Researcher: The target is the bacterial ribosomal silencing factor RsfS: MTTTRKTPPEGEELARLIALCLDEGKAEEVVALDLRGIAAMSDYFVIASGVTENHVRALCERIERDLAPRGAKPLHREGLETWNWVLLDYFDVVVHIFRRPVRRYYDLERLWGDAPALELGL

The starting binder is this nanobody: QVQLQESGGGLVQAGGSLRLSCAASGSISSNDPMGWYRQAPGKQREFVAISLFSLPFYAGSVKGRFTISRDNAKNTVYLQMNSLEPEDTAVYYCNVRRGGTQYWGQGTQVTVSA

How does it sit?

Modeller: Every structure and every effect on binding here is a prediction, with no assay behind it. Residues are numbered sequentially along each chain, without an antibody scheme. The binder's CDR2 lies across the target's strands, with Phe53, Leu55 and Phe57 covering the target's Trp85, Leu87 and Val94. CDR1 rests against the target's Tyr106. CDR3 follows the target's stretch from Tyr105 to Leu111, where the binder's Arg97 forms a salt bridge with Asp107.

Researcher: S29E would impair recognition of the target. True?

Modeller: Not true; predicted recognition stays steady. In CDR1, Ser29 only grazes the target's Tyr106, and glutamate finds no lasting partner, so the position seems peripheral. We keep the starting design as the working design.

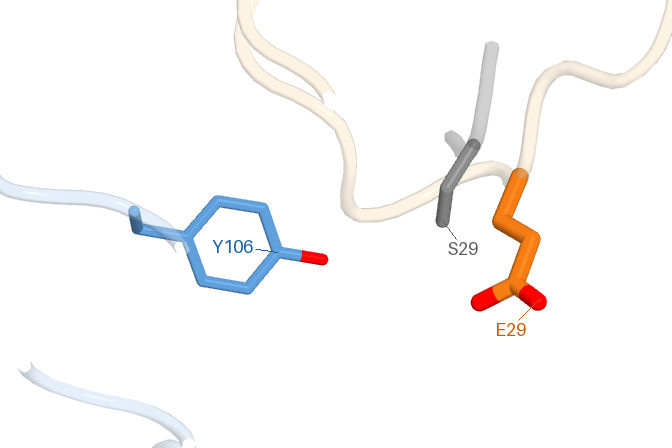
S29E near the target's Tyr106, with the old side chain gray, the new one orange and target residues blue. The close-ups each come from a single predicted structure, whose polar contacts are dashed; the description keeps to bonds found in a majority of the models.

Researcher: What happens to binding if we go with L52D?

Modeller: Predicted binding gets weaker. Leu52, in CDR2, lightly touches the target's Phe45, Leu87 and His96, and the mutant cannot be placed reliably. A charge is probably costly to bury against that largely nonpolar patch. Leucine stays.

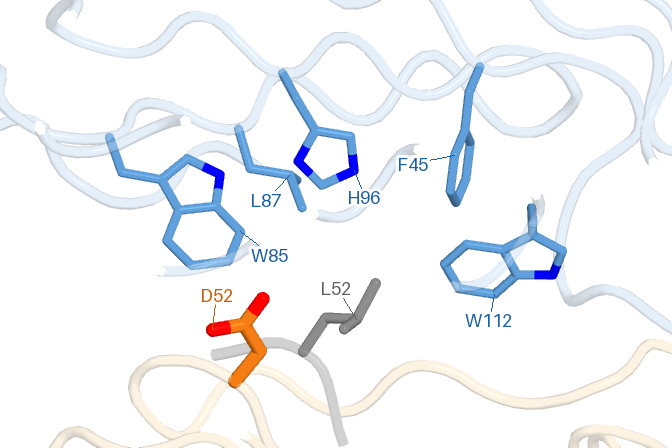
L52D with the target's Phe45, Leu87 and His96.

Researcher: Could you help me understand how D32L affects recognition?

Modeller: It looks essentially the same in the prediction. CDR1's Asp32 lies against the target's Tyr106, and leucine reaches Tyr105 as well. The extra nonpolar contact brings no evident benefit, so we keep aspartate.

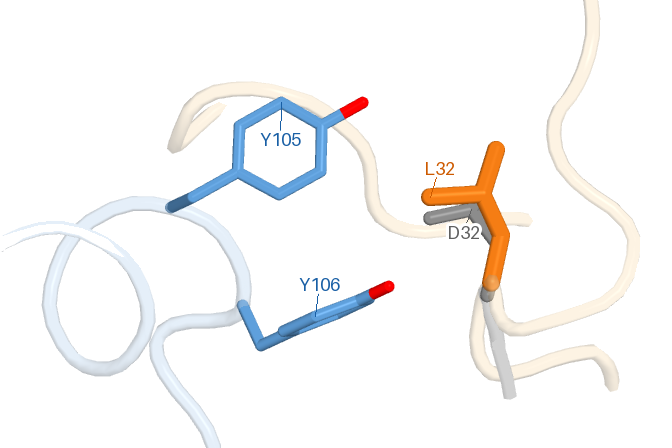
D32L beside the target's Tyr105 and Tyr106.

Researcher: L52D/F53Y/F57I/R97Y would impair recognition. True?

Modeller: True, it is predicted to be impaired, and we drop the mutant. The mutations alter CDR2's nonpolar face and remove the arginine that pairs with the target's Asp107, but no dependable pose emerges. L52D is unfavorable alone and may be enough to explain this, so the others cannot be judged.

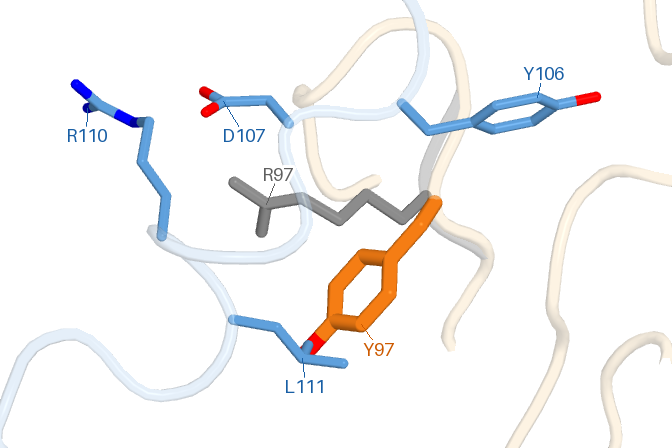
R97Y, overlaid on the working design's pose, with the target's Tyr106, Asp107, Arg110 and Leu111.

Researcher: What happens with L52T/L55T/Y58F/G99M?

Modeller: Binding is expected to weaken, so none is kept. The two leucines facing the target's Leu87 become smaller and more polar, Tyr58 loses its hydroxyl near the target's Met41, and CDR3's Gly99 gains a side chain. Reduced nonpolar cover could be responsible, but the placement is too uncertain to tell.

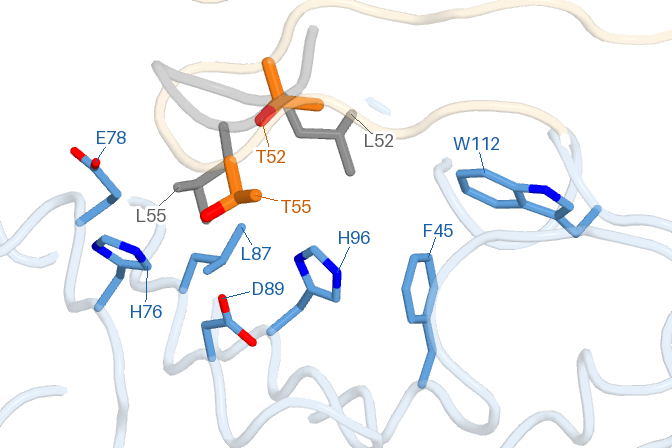
L52T/L55T, overlaid on the working design's pose, with the target's Phe45, His76 and Leu87.

Researcher: I wonder what G99N does to recognition.

Modeller: Predicted recognition improves. Gly99 makes a backbone hydrogen bond with the target's Tyr105, whereas asparagine rests against that residue. The binder's Leu52 also settles onto the target's Phe45, while its Arg97 loses a bond to the target's Tyr106 backbone. Closer packing may outweigh the lost bonds. This becomes the working design.

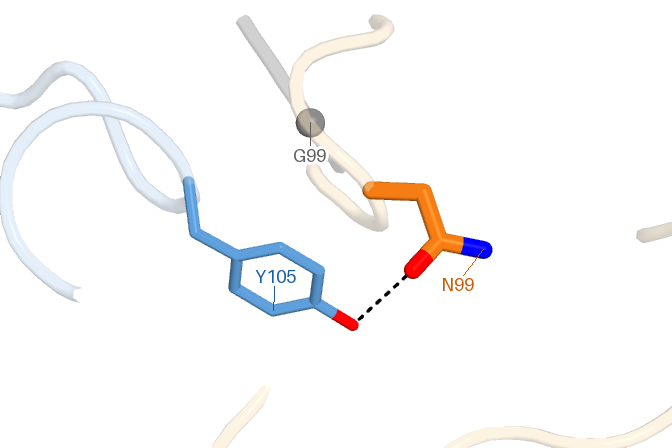
G99N beside the target's Tyr105.

Researcher: F53L/Y58S/N99G/Q102H would impair recognition. True?

Modeller: Not true; it is predicted to improve. Leu53 keeps phenylalanine's contacts with the target's Glu78 and Trp85 but gives up Gly79 and Leu87, and the binder's Phe57 now reaches Leu87. Position 58 moves its backbone hydrogen bond from the target's Ala40 to Met41. The restored Gly99 only skims the target's Tyr105 and Tyr106, and His102 brushes the target's Leu111, where glutamine had no steady partner. No single mutation can take the credit, and all four carry forward.

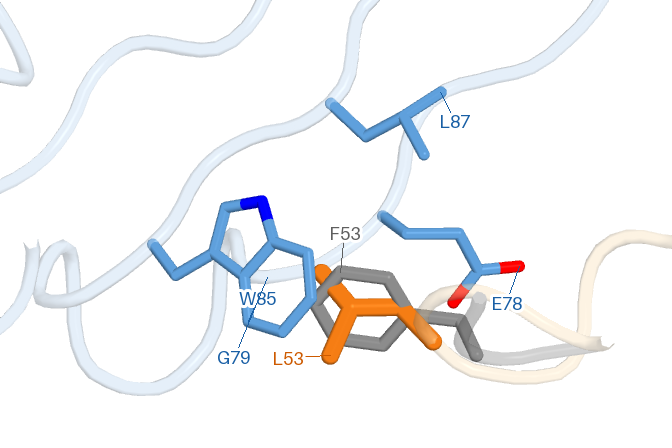
F53L with the target's Glu78, Gly79, Trp85 and Leu87.

Researcher: What happens to binding with R97Y alone?

Modeller: It improves in the prediction. In the working design, Arg97 bonds to the backbone of the target's Tyr106 and Asp107, with no salt bridge. Tyrosine bonds to the backbone of Asp107 and Leu111 and keeps the packing against Leu111. A neutral ring may suit this spot better than a positive charge near the target's Arg110. The binder's Asp32 and Ser54 also gain hydrogen bonds, to the target's Tyr105 and Glu78 respectively. We adopt it.

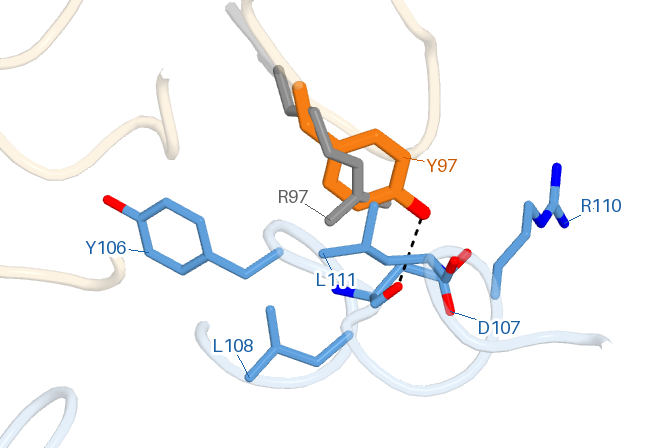
R97Y with the target's Tyr106, Asp107, Arg110 and Leu111.

Researcher: How does P33F/I50K/L55I/P56F affect recognition?

Modeller: Predicted recognition suffers badly, and we discard the mutant. The binder's Ile50 lies against the target's Leu111 and Trp112, an unwelcoming place for lysine. Replacing two prolines could reshape CDR1 and CDR2, and isoleucine branches differently where Leu55 meets the target's Leu87 and Val94. With no trustworthy pose, these remain possibilities.

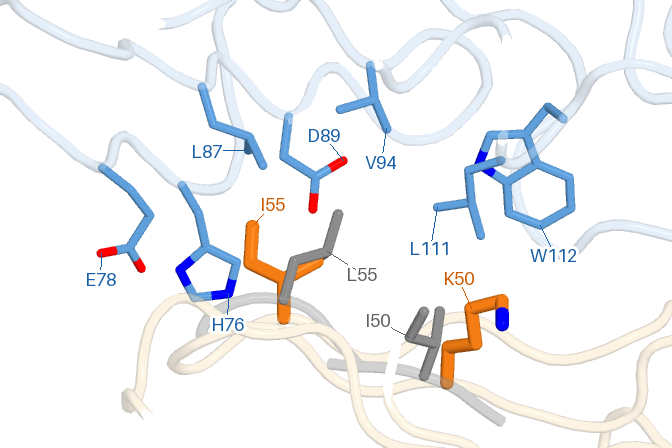
L55I/I50K with the target's Leu87, Val94, Leu111 and Trp112.

Researcher: L52N would impair recognition. True?

Modeller: True, and the predicted loss is large. Leu52 sits against the target's Phe45, while the asparagine mutant has no well-defined placement. Asparagine is uncharged, so polarity itself seems to be the problem here. We keep leucine.

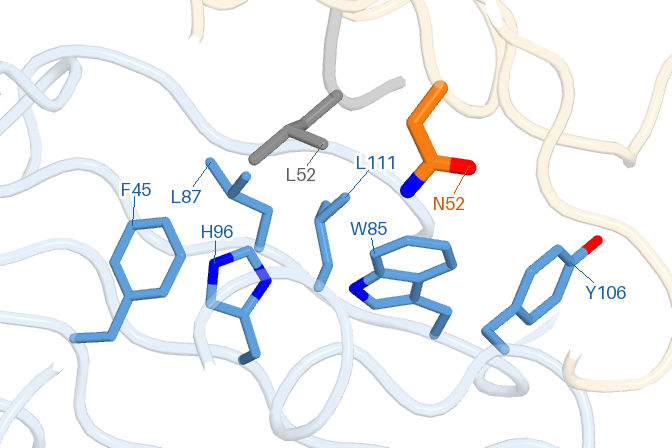
L52N with the target's Phe45, Trp85 and Leu87.

Researcher: And if we go with L52V?

Modeller: Predicted binding is roughly unchanged. Valine leaves the target's Phe45 and meets its Trp85 and Leu108 instead. Staying hydrophobic seems to matter more than the exact partner. The working design stays as it is.

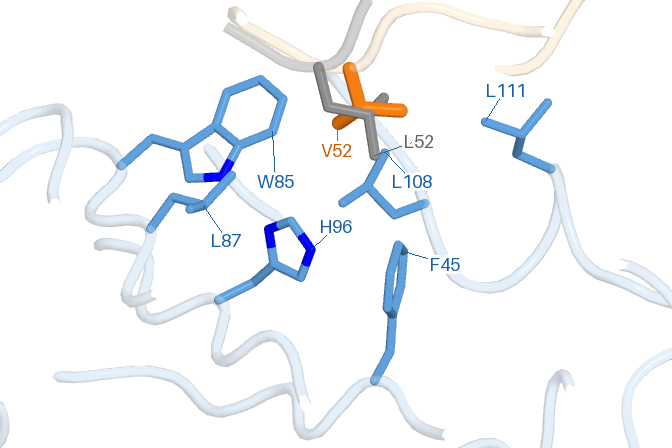
L52V with the target's Phe45, Trp85 and Leu108.

Researcher: Help me understand the effect of L53F/A59I/Y97D/R98Y.

Modeller: Recognition is expected to suffer greatly, so we leave these out. Position 53 grows beside the target's Trp85, and positions 59 and 98 had only faint contacts. Aspartate at 97 replaces the ring against the target's Leu111 and could repel its Asp107. That is a plausible culprit, but the pose is unresolved and nothing isolates it.

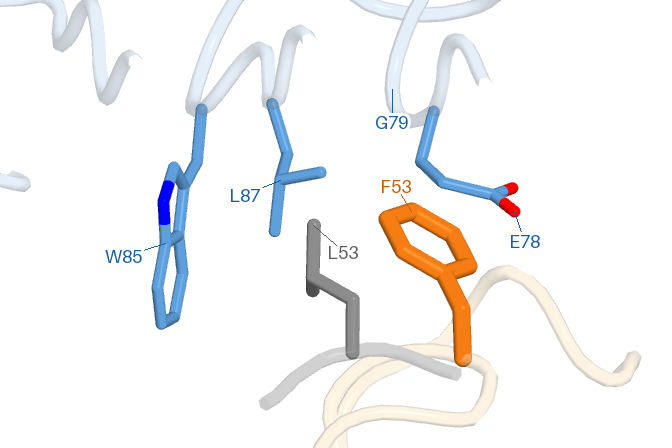
L53F with the target's Glu78, Trp85 and Leu87.

Researcher: D32I/L53T/S54Y/G99S would impair recognition. True?

Modeller: True, severely, according to the prediction. Ile32 cannot make aspartate's hydrogen bond to the target's Tyr105, and Tyr54 loses serine's bond to the target's Glu78. Thr53 picks up a bond to Glu78 but lets go of the target's Leu87, and Ser99 bonds to the Tyr105 backbone. The new bonds apparently do not compensate, though the blame cannot be divided. None is kept.

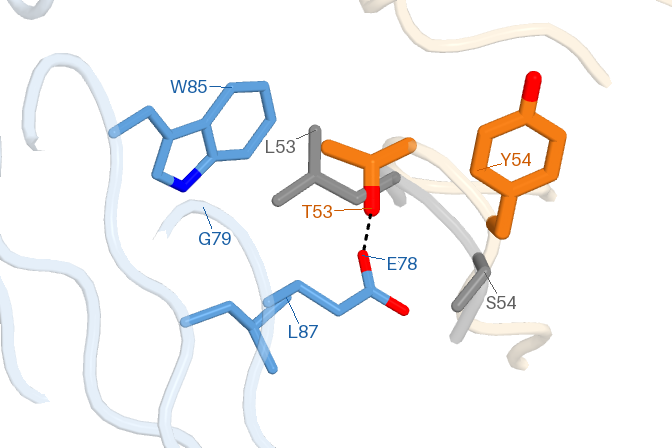
L53T/S54Y with the target's Glu78, Trp85 and Leu87.

Researcher: What happens to binding with Y97F?

Modeller: The prediction is that it improves. Without the hydroxyl, the bonds to the target's backbone disappear, and the ring nestles against the target's Asp107, Arg110 and Leu111. The binder's framework Tyr37 also gains a hydrogen bond to the target's Trp112. The ring's fit seems to count for more than the hydroxyl's bonds. This is the new working design.

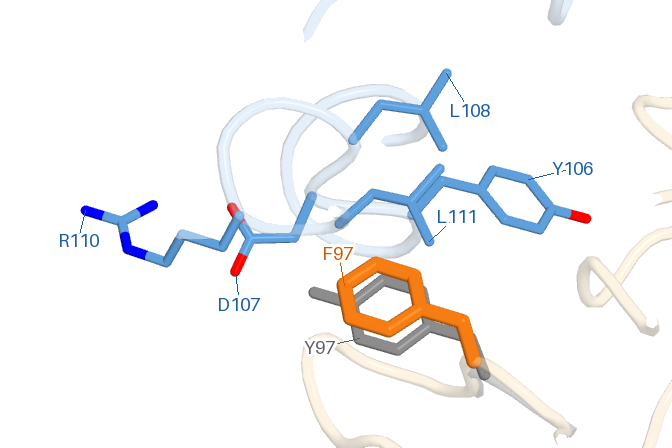
Y97F with the target's Asp107, Arg110 and Leu111.

Researcher: I wonder how L55R changes recognition.

Modeller: Predicted recognition is much the same. Leu55 touches the target's His76, Leu87 and Asp89. Arginine keeps the last two, forms a salt bridge with Asp89 and bonds to the backbone of the target's Met41 and Phe91. However, the binder's Tyr37 loses its bond to Trp112, and its Phe57 loses some packing. These may cancel out, and we keep leucine.

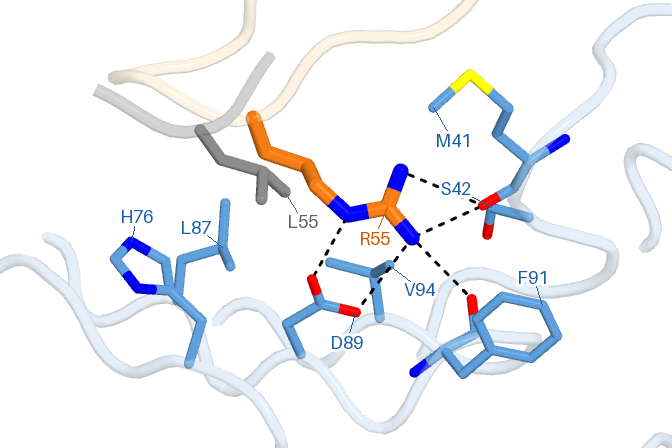
L55R with the target's Met41, Leu87, Asp89 and Phe91.

Researcher: G100Y would impair recognition. True?

Modeller: True; a steep decline is predicted. CDR3's Gly100 skims the target's Tyr105, Tyr106 and Asp107. Tyrosine adds packing against the target's Arg104 and Asp107 and a bond to the Arg104 backbone, while the binder's Asp32 loses its bond to Tyr105. The contacts hardly explain so large a loss; perhaps the loop needs glycine's flexibility. Glycine stays.

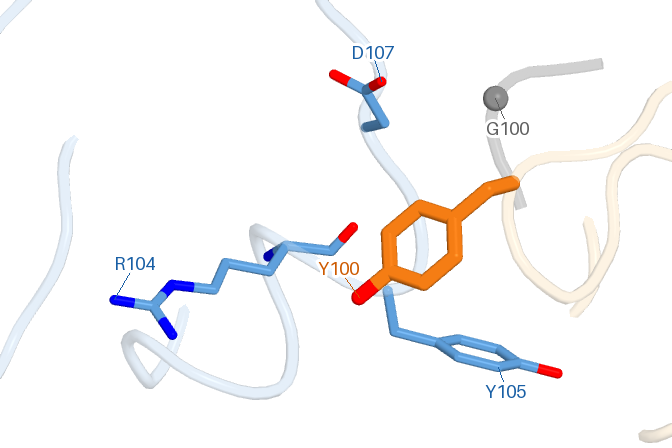
G100Y with the target's Arg104, Tyr105 and Asp107.

Researcher: What happens with L53F alone?

Modeller: Predicted binding gets weaker. Phenylalanine keeps leucine's contacts with the target's Glu78 and Trp85 and adds Leu87. Yet the binder's Tyr37 loses its bond to Trp112, and its Phe57 leaves the target's Ala40 and Met41. The bigger side chain may shift the binder's seating, so we keep leucine.

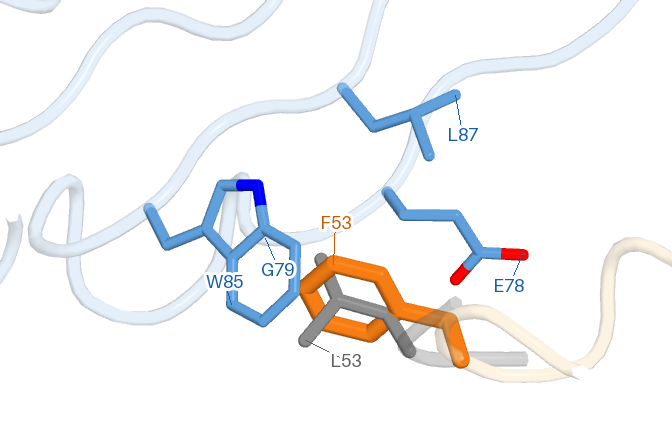
L53F with the target's Glu78, Gly79, Trp85 and Leu87.

Researcher: How does L53R/S58A/G99P/G100F affect recognition?

Modeller: It suffers heavily in the prediction. Arg53 adds a salt bridge to the target's Glu78, Ala58 moves its backbone bond from the target's Met41 to Ala40, and Pro99 leans on the target's Tyr105. Phe100 finds no stable partner, and the binder's Tyr37 and Phe47 lose interactions with the target's Trp112. Bulk at 100 is suspect, given G100Y, but is not isolated here. We drop the mutant.

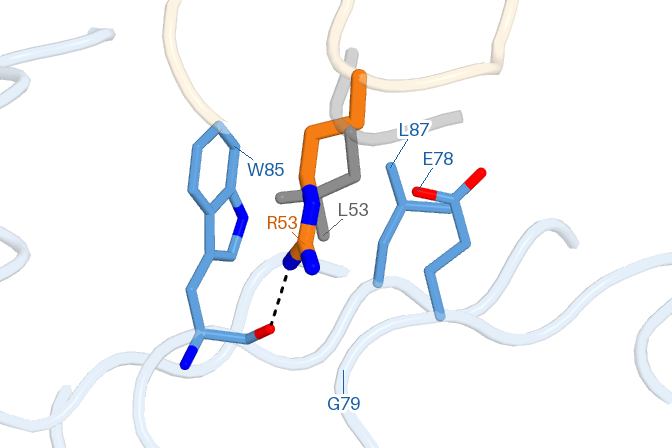
L53R with the target's Glu78, Trp85 and Leu87.

Researcher: Which design comes out best overall?

Modeller: The working design reached with Y97F, which carries F53L/Y58S/R97F/Q102H relative to the start. It is predicted to bind far better than the starting design, with a confidently modelled interface.

Its sequence is: QVQLQESGGGLVQAGGSLRLSCAASGSISSNDPMGWYRQAPGKQREFVAISLLSLPFSAGSVKGRFTISRDNAKNTVYLQMNSLEPEDTAVYYCNVFRGGTHYWGQGTQVTVSA

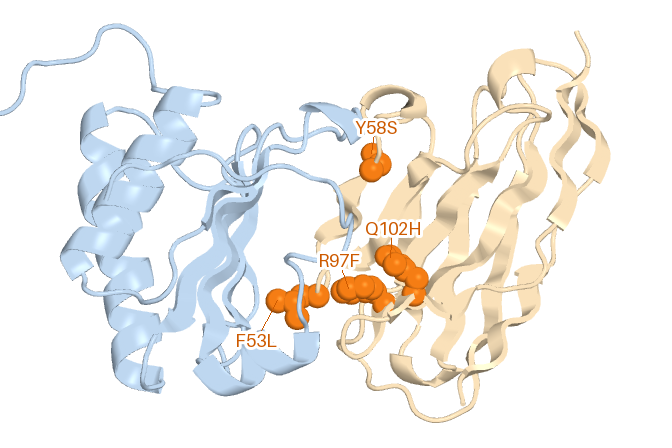
The final complex, with the target pale blue, the binder pale orange and side chains that differ from the start as orange spheres.

Researcher: What does this target want from a binder?

Modeller: The predictions favor a largely hydrophobic CDR2 over the target's strands. That means leucine or valine at binder position 52, and leucine over phenylalanine at 53, beside the target's Trp85. Position 55 accepts leucine or arginine. The best design also has Phe57 spread across the target's Met41, Phe45 and Val94, and Ser54 bonded to the target's Glu78, though neither is tested alone.

At binder position 97, the predictions favor a neutral aromatic ring against the target's Leu111, with phenylalanine ahead of tyrosine and tyrosine ahead of arginine. Nearby, the binder's Tyr37, Phe47, Ile50 and His102 help enclose the target's Leu111 and Trp112. The predictions argue against polar residues at binder position 52, bulky rings in place of its Gly100, and new salt bridges or hydrogen bonds that come at the cost of contacts elsewhere.